User: The target is an acyltransferase from Synechococcus sp. LTW-R.

Target sequence: MPKNPRDGIFLVKAAARRYLQLVLMNTLPFSTWRVFVLRLCGVHIGKDCYVGFGVMVDTNYPELITIGNSVTISHSCYIFTHTQTPALSRLGKTFDSVKGVKLFSGAWIGASSLILPGAVVEEDCMVGAGSTVRGTLRKGCLYMGNPAKLVREIFRDSY

Starting binder sequence: MEYFFAVTVVLKNKDGTIADVPGAQLYFEGPANERMKRMIRELAKVFREDGYRVEVEEVYYES

This is the structural model for those sequences.
Amino acid sequence: MPKNPRDGIFLVKAAARRYLQLVLMNTLPFSTWRVFVLRLCGVHIGKDCYVGFGVMVDTNYPELITIGNSVTISHSCYIFTHTQTPALSRLGKTFDSVKGVKLFSGAWIGASSLILPGAVVEEDCMVGAGSTVRGTLRKGCLYMGNPAKLVREIFRDSY
Amino acid sequence: MEYFFAVTVVLKNKDGTIADVPGAQLYFEGPANERMKRMIRELAKVFREDGYRVEVEEVYYES
């Protein structure tokens, strides 16, 4: 059940997550410590993952992020699970959304990539640096660009 | 001790010019473990089988 984003407790937690990430994700020297920070924020992360410096996750709904085993998230990636329109937007709430993100085992996310709400990066997928990821990226394939598009199948049956 | 690597992959045509295709210049970085190295090797293998000259530059350093 999605939490009310205007609840006072919700806002305090979101602010705390923002502070923890802005300070610690840019200063902690070991990936395992950065992984711990993301878990403290509510992200589900499996074993043997690498999380680079400056990786940030959605402060409102980080618990909707699931990361498998042996996932590499290179530096300066950002994972979003929500969008919210500006208060003065004529679009109102039409573009507001909350959707989970799943990074399956063995995924390799290149530096400075944006992972948008609802993204699914399947097993052993490689995402080139500077990509914007939306939708489902097929297992064992290389994707890149904004939006990330299929470049080539790399791993066919096993890896 | 865990090493980190930054990897640049460039796809070239047989005449040595950079290929005019998506993915002709790729950058990855991460822990320099056997899994990550194997992923880079398979990437290069697939593009070589496609007919490209694949140049791989790896820079290693401590994380």

Advisor: All structures and binding outcomes here are computational predictions, and none has been measured.

User: The first design is E29→P + I40→P. Binder E29, in strand 2, hydrogen-bonds to target H75 and, through its backbone, to S74 and W108. Binder I40, in helix 1, rests on that tryptophan. Would this variant outcompete the starting sequence?

Advisor: No, it is predicted to lose badly, with no reliable bound structure. Proline lacks a backbone NH, so it could disrupt both the strand's pairing with the target and the helix.

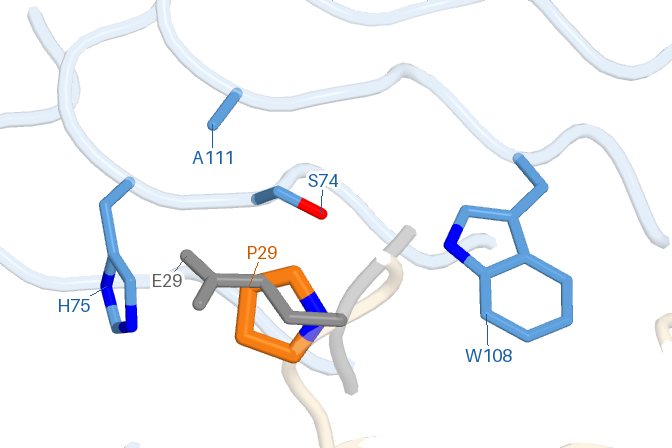
E29→P near target S74, H75 and W108, with the old side chain gray, the new one orange and target residues blue. Each close-up shows one of several predicted models, with close polar atoms joined by dashes; the text counts only contacts that most of the models share.

User: In the binder's helix, R38 touches target Y159 and L43 touches target I154. Would R38→E + L43→F be a step backward?

Advisor: Yes, predicted binding worsens sharply. E38 only grazes target F155, and F43 lies against target L142. Binder E29 gains contacts, but F5 leaves target W108 and F28 leaves target V127 and G128. The bulkier ring may displace its neighbors, though the charge reversal could also contribute.

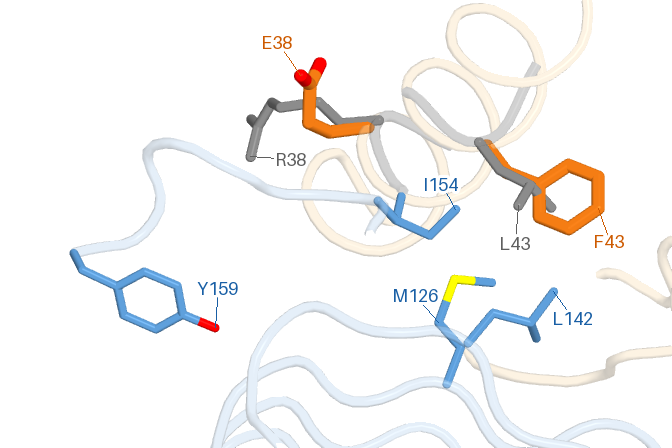
L43→F and R38→E with target M126, L142, I154 and Y159.

User: Further helix residues, M36 and V46, meet target W108 and target R152 and I154, respectively. Does M36→V + V46→L improve recognition?

Advisor: No, modelled recognition is much worse. V36 still reaches target W108, but L46 keeps only I154. Binder F28 also loses target V127, and binder F47 loses target L142. Leucine may fit poorly here, or valine at 36 may weaken the helix.

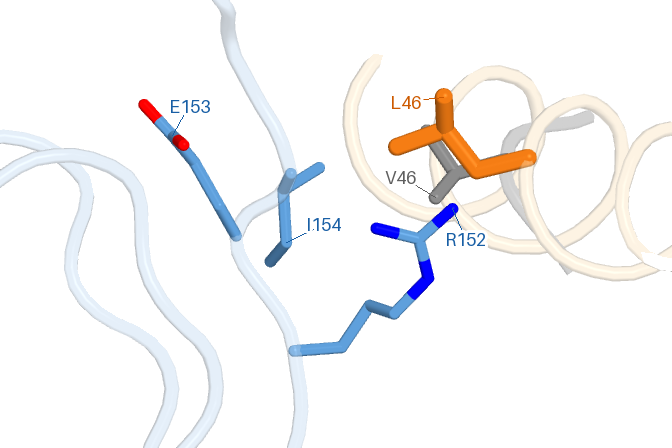
V46→L with target R152, E153 and I154.

User: Binder loop residue P22 sits on target V151, while F28 in strand 2 nestles among target W108, M126, V127 and G128. Does P22→D + F28→Y enhance binding?

Advisor: No, it greatly reduces expected binding, and no dependable pose emerges. Tyrosine may force a hydroxyl into a snug, nonpolar site, while aspartate replaces a hydrophobic contact with a charge. Either could be responsible.

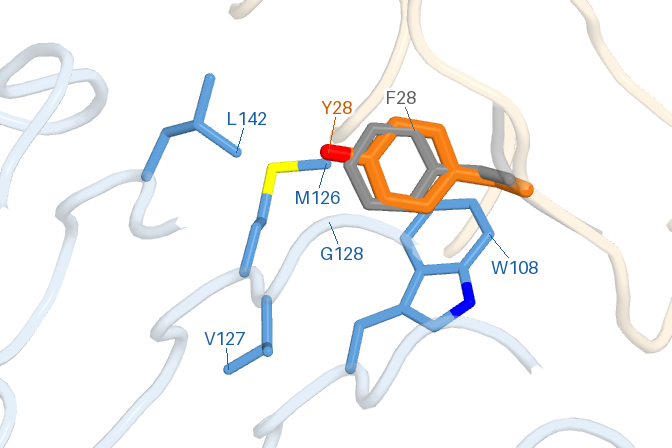
F28→Y with target W108, M126, V127, G128 and L142.

User: Binder loop residue G23 just brushes target M144 and V151, and helix residue F47 lies against target L142 and R152. Good or bad for binding: G23→L + F47→Y?

Advisor: Very bad, by prediction, and the complex cannot be modelled with confidence. The loop may need glycine's flexibility, or there may be no room for a hydroxyl at 47.

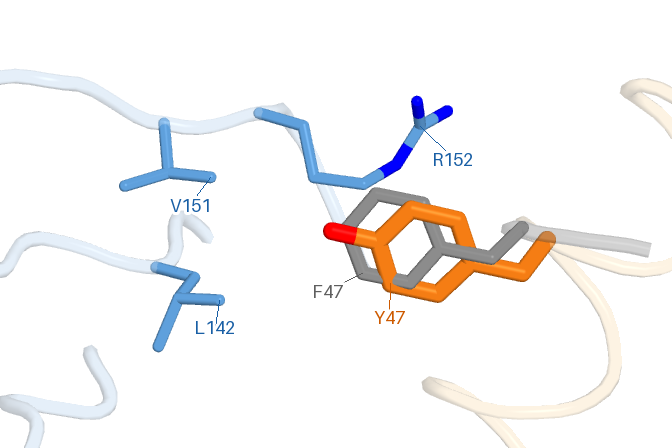
F47→Y with target L142, V151 and R152.

User: F5 in binder strand 1 contacts target W108, and Q25 in strand 2 skims target M144. How does F5→V + Q25→V look?

Advisor: Poor; computed binding deteriorates greatly. V25 still only skims the methionine, V5 makes no lasting contact, and binder F28 loses target G128. Valine is probably too short to replace the ring against the tryptophan.

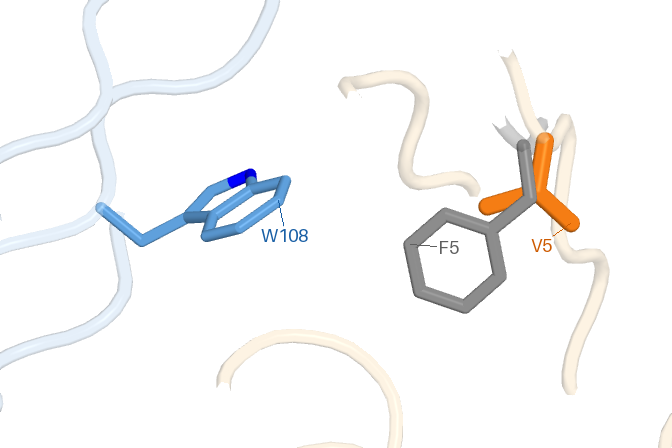
F5→V with target W108.

User: In the binder's helix, M36 touches target W108, and E42 touches target F155 and Y159. Would M36→N + E42→Q outcompete the starting sequence?

Advisor: Yes, the predictions suggest it would, so this becomes the parent sequence for further mutations. N36 stays on the tryptophan. Q42 gives up target Y159 but lies against I154 and F155 and hydrogen-bonds to the I154 backbone. Unlike glutamate, glutamine can donate a hydrogen bond, which may explain the gain, although neither mutation appears alone.

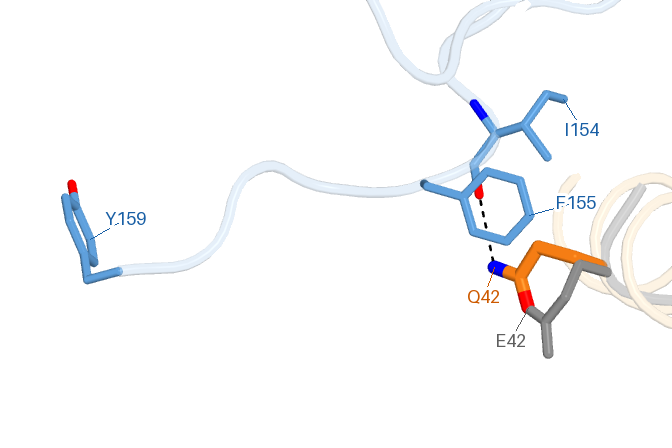
E42→Q with target I154, F155 and Y159.

User: Binder E2 in strand 1 and E34 in the helix have no stable target contacts. Would E2→D + E34→P be a step backward?

Advisor: No, the prediction is more like standing still, and the parent sequence is kept. Neither new residue engages the target. Proline is probably tolerated because position 34 is near the helix's start, where a backbone NH matters less.

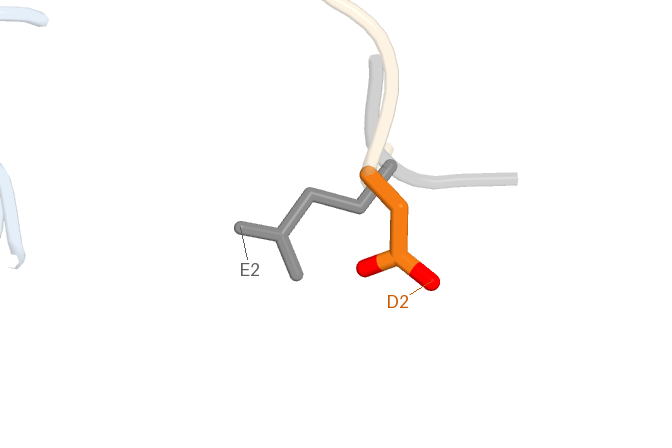
E2→D, with no target residue close enough to draw.

User: Binder loop residue V21, like E2, makes no lasting target contact. Does E2→D + V21→S improve recognition?

Advisor: No, predicted recognition is essentially unaffected, so neither mutation is kept. Both new side chains remain out of steady contact, which likely explains the indifference.

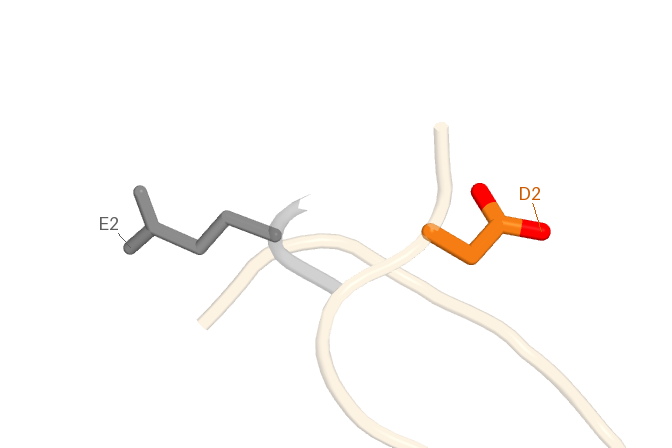
E2→D with the old binder laid onto the new pose and no target residue near enough to show.

User: F4 in binder strand 1 rests on target Y50, while Y61 in strand 3 has no steady target partner. Does F4→L + Y61→F enhance binding?

Advisor: Yes, it enhances modelled binding, and both mutations join the parent sequence. L4 keeps the tyrosine contact, and F61 stays off the interface. Binder Y27 now meets target A129, while binder E29 loses its hydrogen bond to target H75. The smaller leucine may let the binder settle differently, but the contacts do not clearly explain the gain.

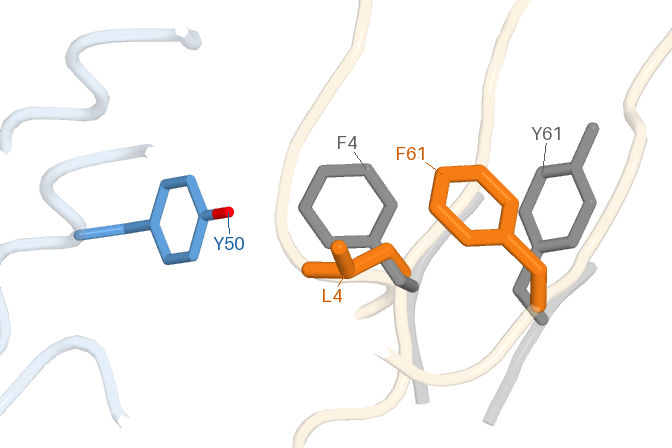
F4→L and Y61→F with target Y50.

User: Binder G23 lightly touches target M144 and V151, and Q42 holds target I154 and F155, with its hydrogen bond to the I154 backbone. Good or bad: G23→D + Q42→H?

Advisor: Bad, according to the predictions. H42 preserves glutamine's contacts, and D23 presses against target M144 and V151. However, binder P22 loses target V151 and binder F28 loses target V127. As with leucine earlier, a side chain at 23 may distort the loop, though histidine cannot be cleared.

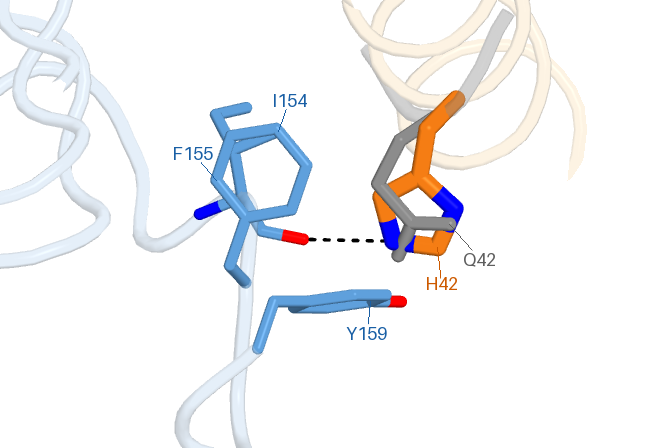
Q42→H with target I154, F155 and Y159.

User: In the current parent sequence, E2 touches target S31 and Y50 and hydrogen-bonds to the S31 backbone. Binder helix residue D50 forms a salt bridge with target R152. How does E2→K + D50→S look?

Advisor: Poor; expected binding deteriorates. K2 has no stable contact, and S50 keeps a hydrogen bond to the arginine without the charge pairing. Both positions probably suit acids, since target R34 lies near one and R152 near the other.

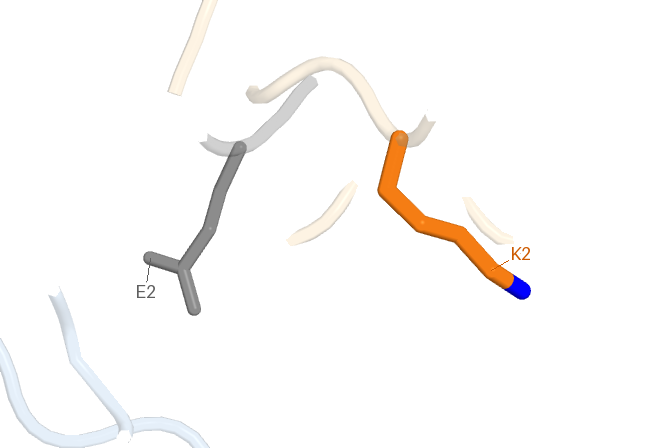
E2→K with the old binder laid onto the new pose and no target residue within drawing range.

User: Binder E29 makes backbone hydrogen bonds to target S74 and W108, and binder I40 leans on that tryptophan. Would E29→Q + I40→L outcompete the parent sequence?

Advisor: Plausibly not; they look evenly matched in the predictions, so the parent sequence stands. Q29 keeps the backbone bonds, touches target H75 and hydrogen-bonds to target Y50. L40 stays on the tryptophan, and binder L43 picks up target M126. These conservative swaps seem to preserve what matters, and the extra contacts bring no evident benefit.

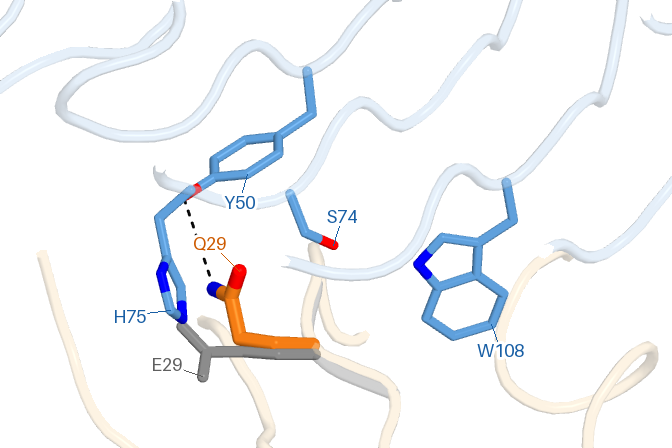
E29→Q with target Y50, S74, H75 and W108.

User: Binder E2 engages target S31 and Y50, and binder F47 covers target L142 and R152. Would E2→Q + F47→N be a step backward?

Advisor: Yes, computed binding worsens. Q2 only brushes its former partners, and N47 hydrogen-bonds to target R152 but abandons L142. The binder gains contacts with target T72 and R156, yet its Y27 and L43 lose target A129 and I154. The new polar interactions probably cannot make up for the missing ring and acid.

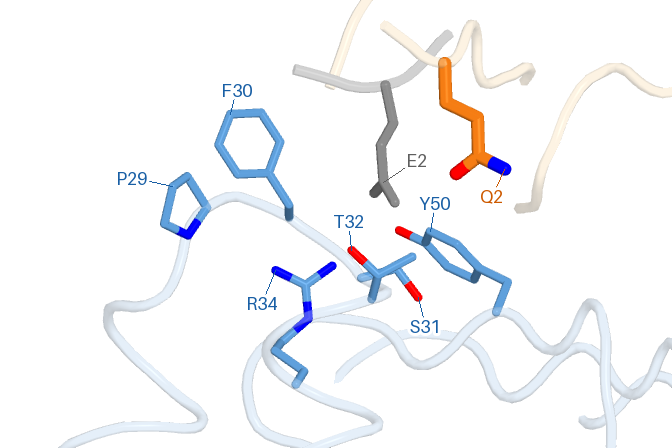
E2→Q with target P29, F30, S31, T32, R34 and Y50.

User: Binder E2 has its backbone partner at target S31 and its contact with Y50, while binder Q25 hardly reaches target M144. Does E2→D + Q25→R improve recognition?

Advisor: Yes, predicted recognition improves, and this is the new parent sequence. D2 keeps the S31 hydrogen bond and Y50 contact and adds a salt bridge to target R34. R25 remains marginal. The earlier designs with E2→D were neutral, but position 2 was then out of contact. The shorter acid may now be well placed, though R25 could contribute.

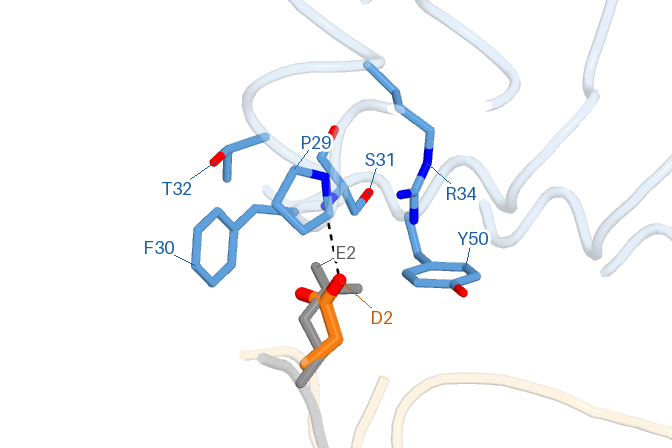
E2→D with target P29, F30, S31, T32, R34 and Y50.

User: In binder strand 2, L26 lies on target L142 and M144, and F28 contacts target W108, M126, V127, G128 and L142. Does L26→V + F28→S enhance binding?

Advisor: No, it reduces expected binding. V26 keeps its partners, but S28 retains only the tryptophan. New contacts appear at target S70 and T72, while binder D2 loses target S31 and Y50 and binder V46 loses target I154. Serine likely leaves the hydrophobic site underfilled, letting the binder shift.

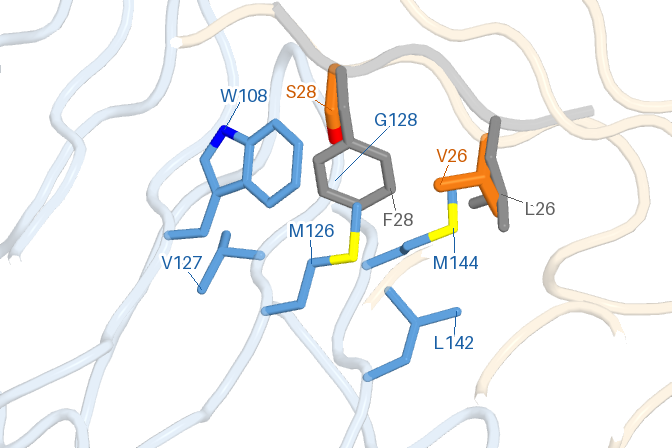
F28→S and L26→V with target W108, M126, V127, G128, L142 and M144.

User: Binder E29 pairs through its backbone with target S74 and W108, and binder I40 sits against the tryptophan. Good or bad: E29→K + I40→E?

Advisor: Very bad, as modelled. K29 keeps the backbone bonds, but E40 loses the tryptophan, and binder D2 again loses target S31 and Y50. Since leucine is tolerated at 40, a charge in this hydrophobic spot is the likelier cause, though lysine may add to it.

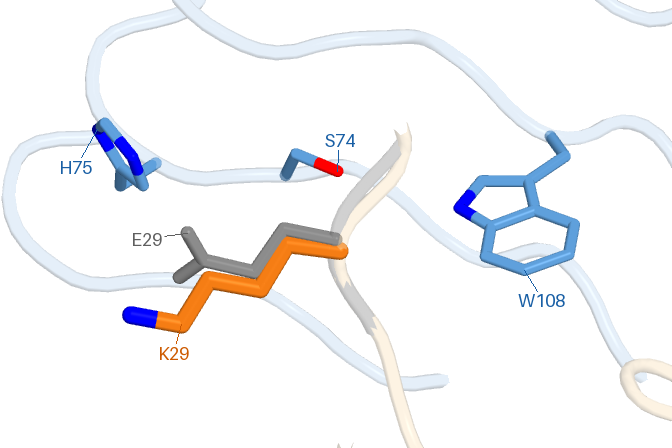
E29→K with target S74, H75 and W108.

User: Which design is best overall, and what does this target want?

Advisor: The best carries E2→D + F4→L + Q25→R + M36→N + E42→Q + Y61→F. It has a confidently modelled interface and is predicted to bind far better than the starting binder.

Final binder sequence: MDYLFAVTVVLKNKDGTIADVPGARLYFEGPANERNKRMIRQLAKVFREDGYRVEVEEVYFES

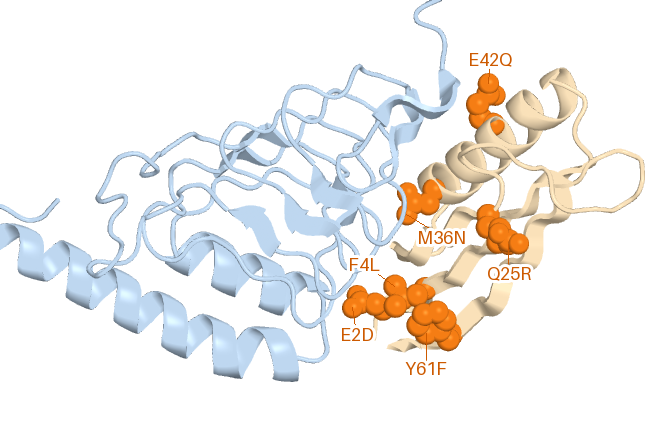
The whole final complex, with the target pale blue, the binder pale orange and side chains that differ from the start as orange spheres.

The mutations all come in pairs, so individual preferences are inferences. The predictions favor a hydrophobic center, with binder F5, F28, M39 and isoleucine or leucine at 40 around target W108, and an intact backbone at binder 29 pairing with target S74 and W108. Binder L26, L43, V46 and F47 extend this surface over target L142, M144, R152 and I154, while binder L4 meets target Y50.

At the edges, they favor binder aspartates at 2 and 50, facing target R34 and R152, and glutamine at binder 42 bonding to the target I154 backbone, alongside asparagine at binder 36.

They disfavor binder designs with proline at 29 and 40, a charge at 40, a small residue at 5, tyrosine or small polar residues at 28 and 47, extra bulk at 43 and 46, or a replacement for G23.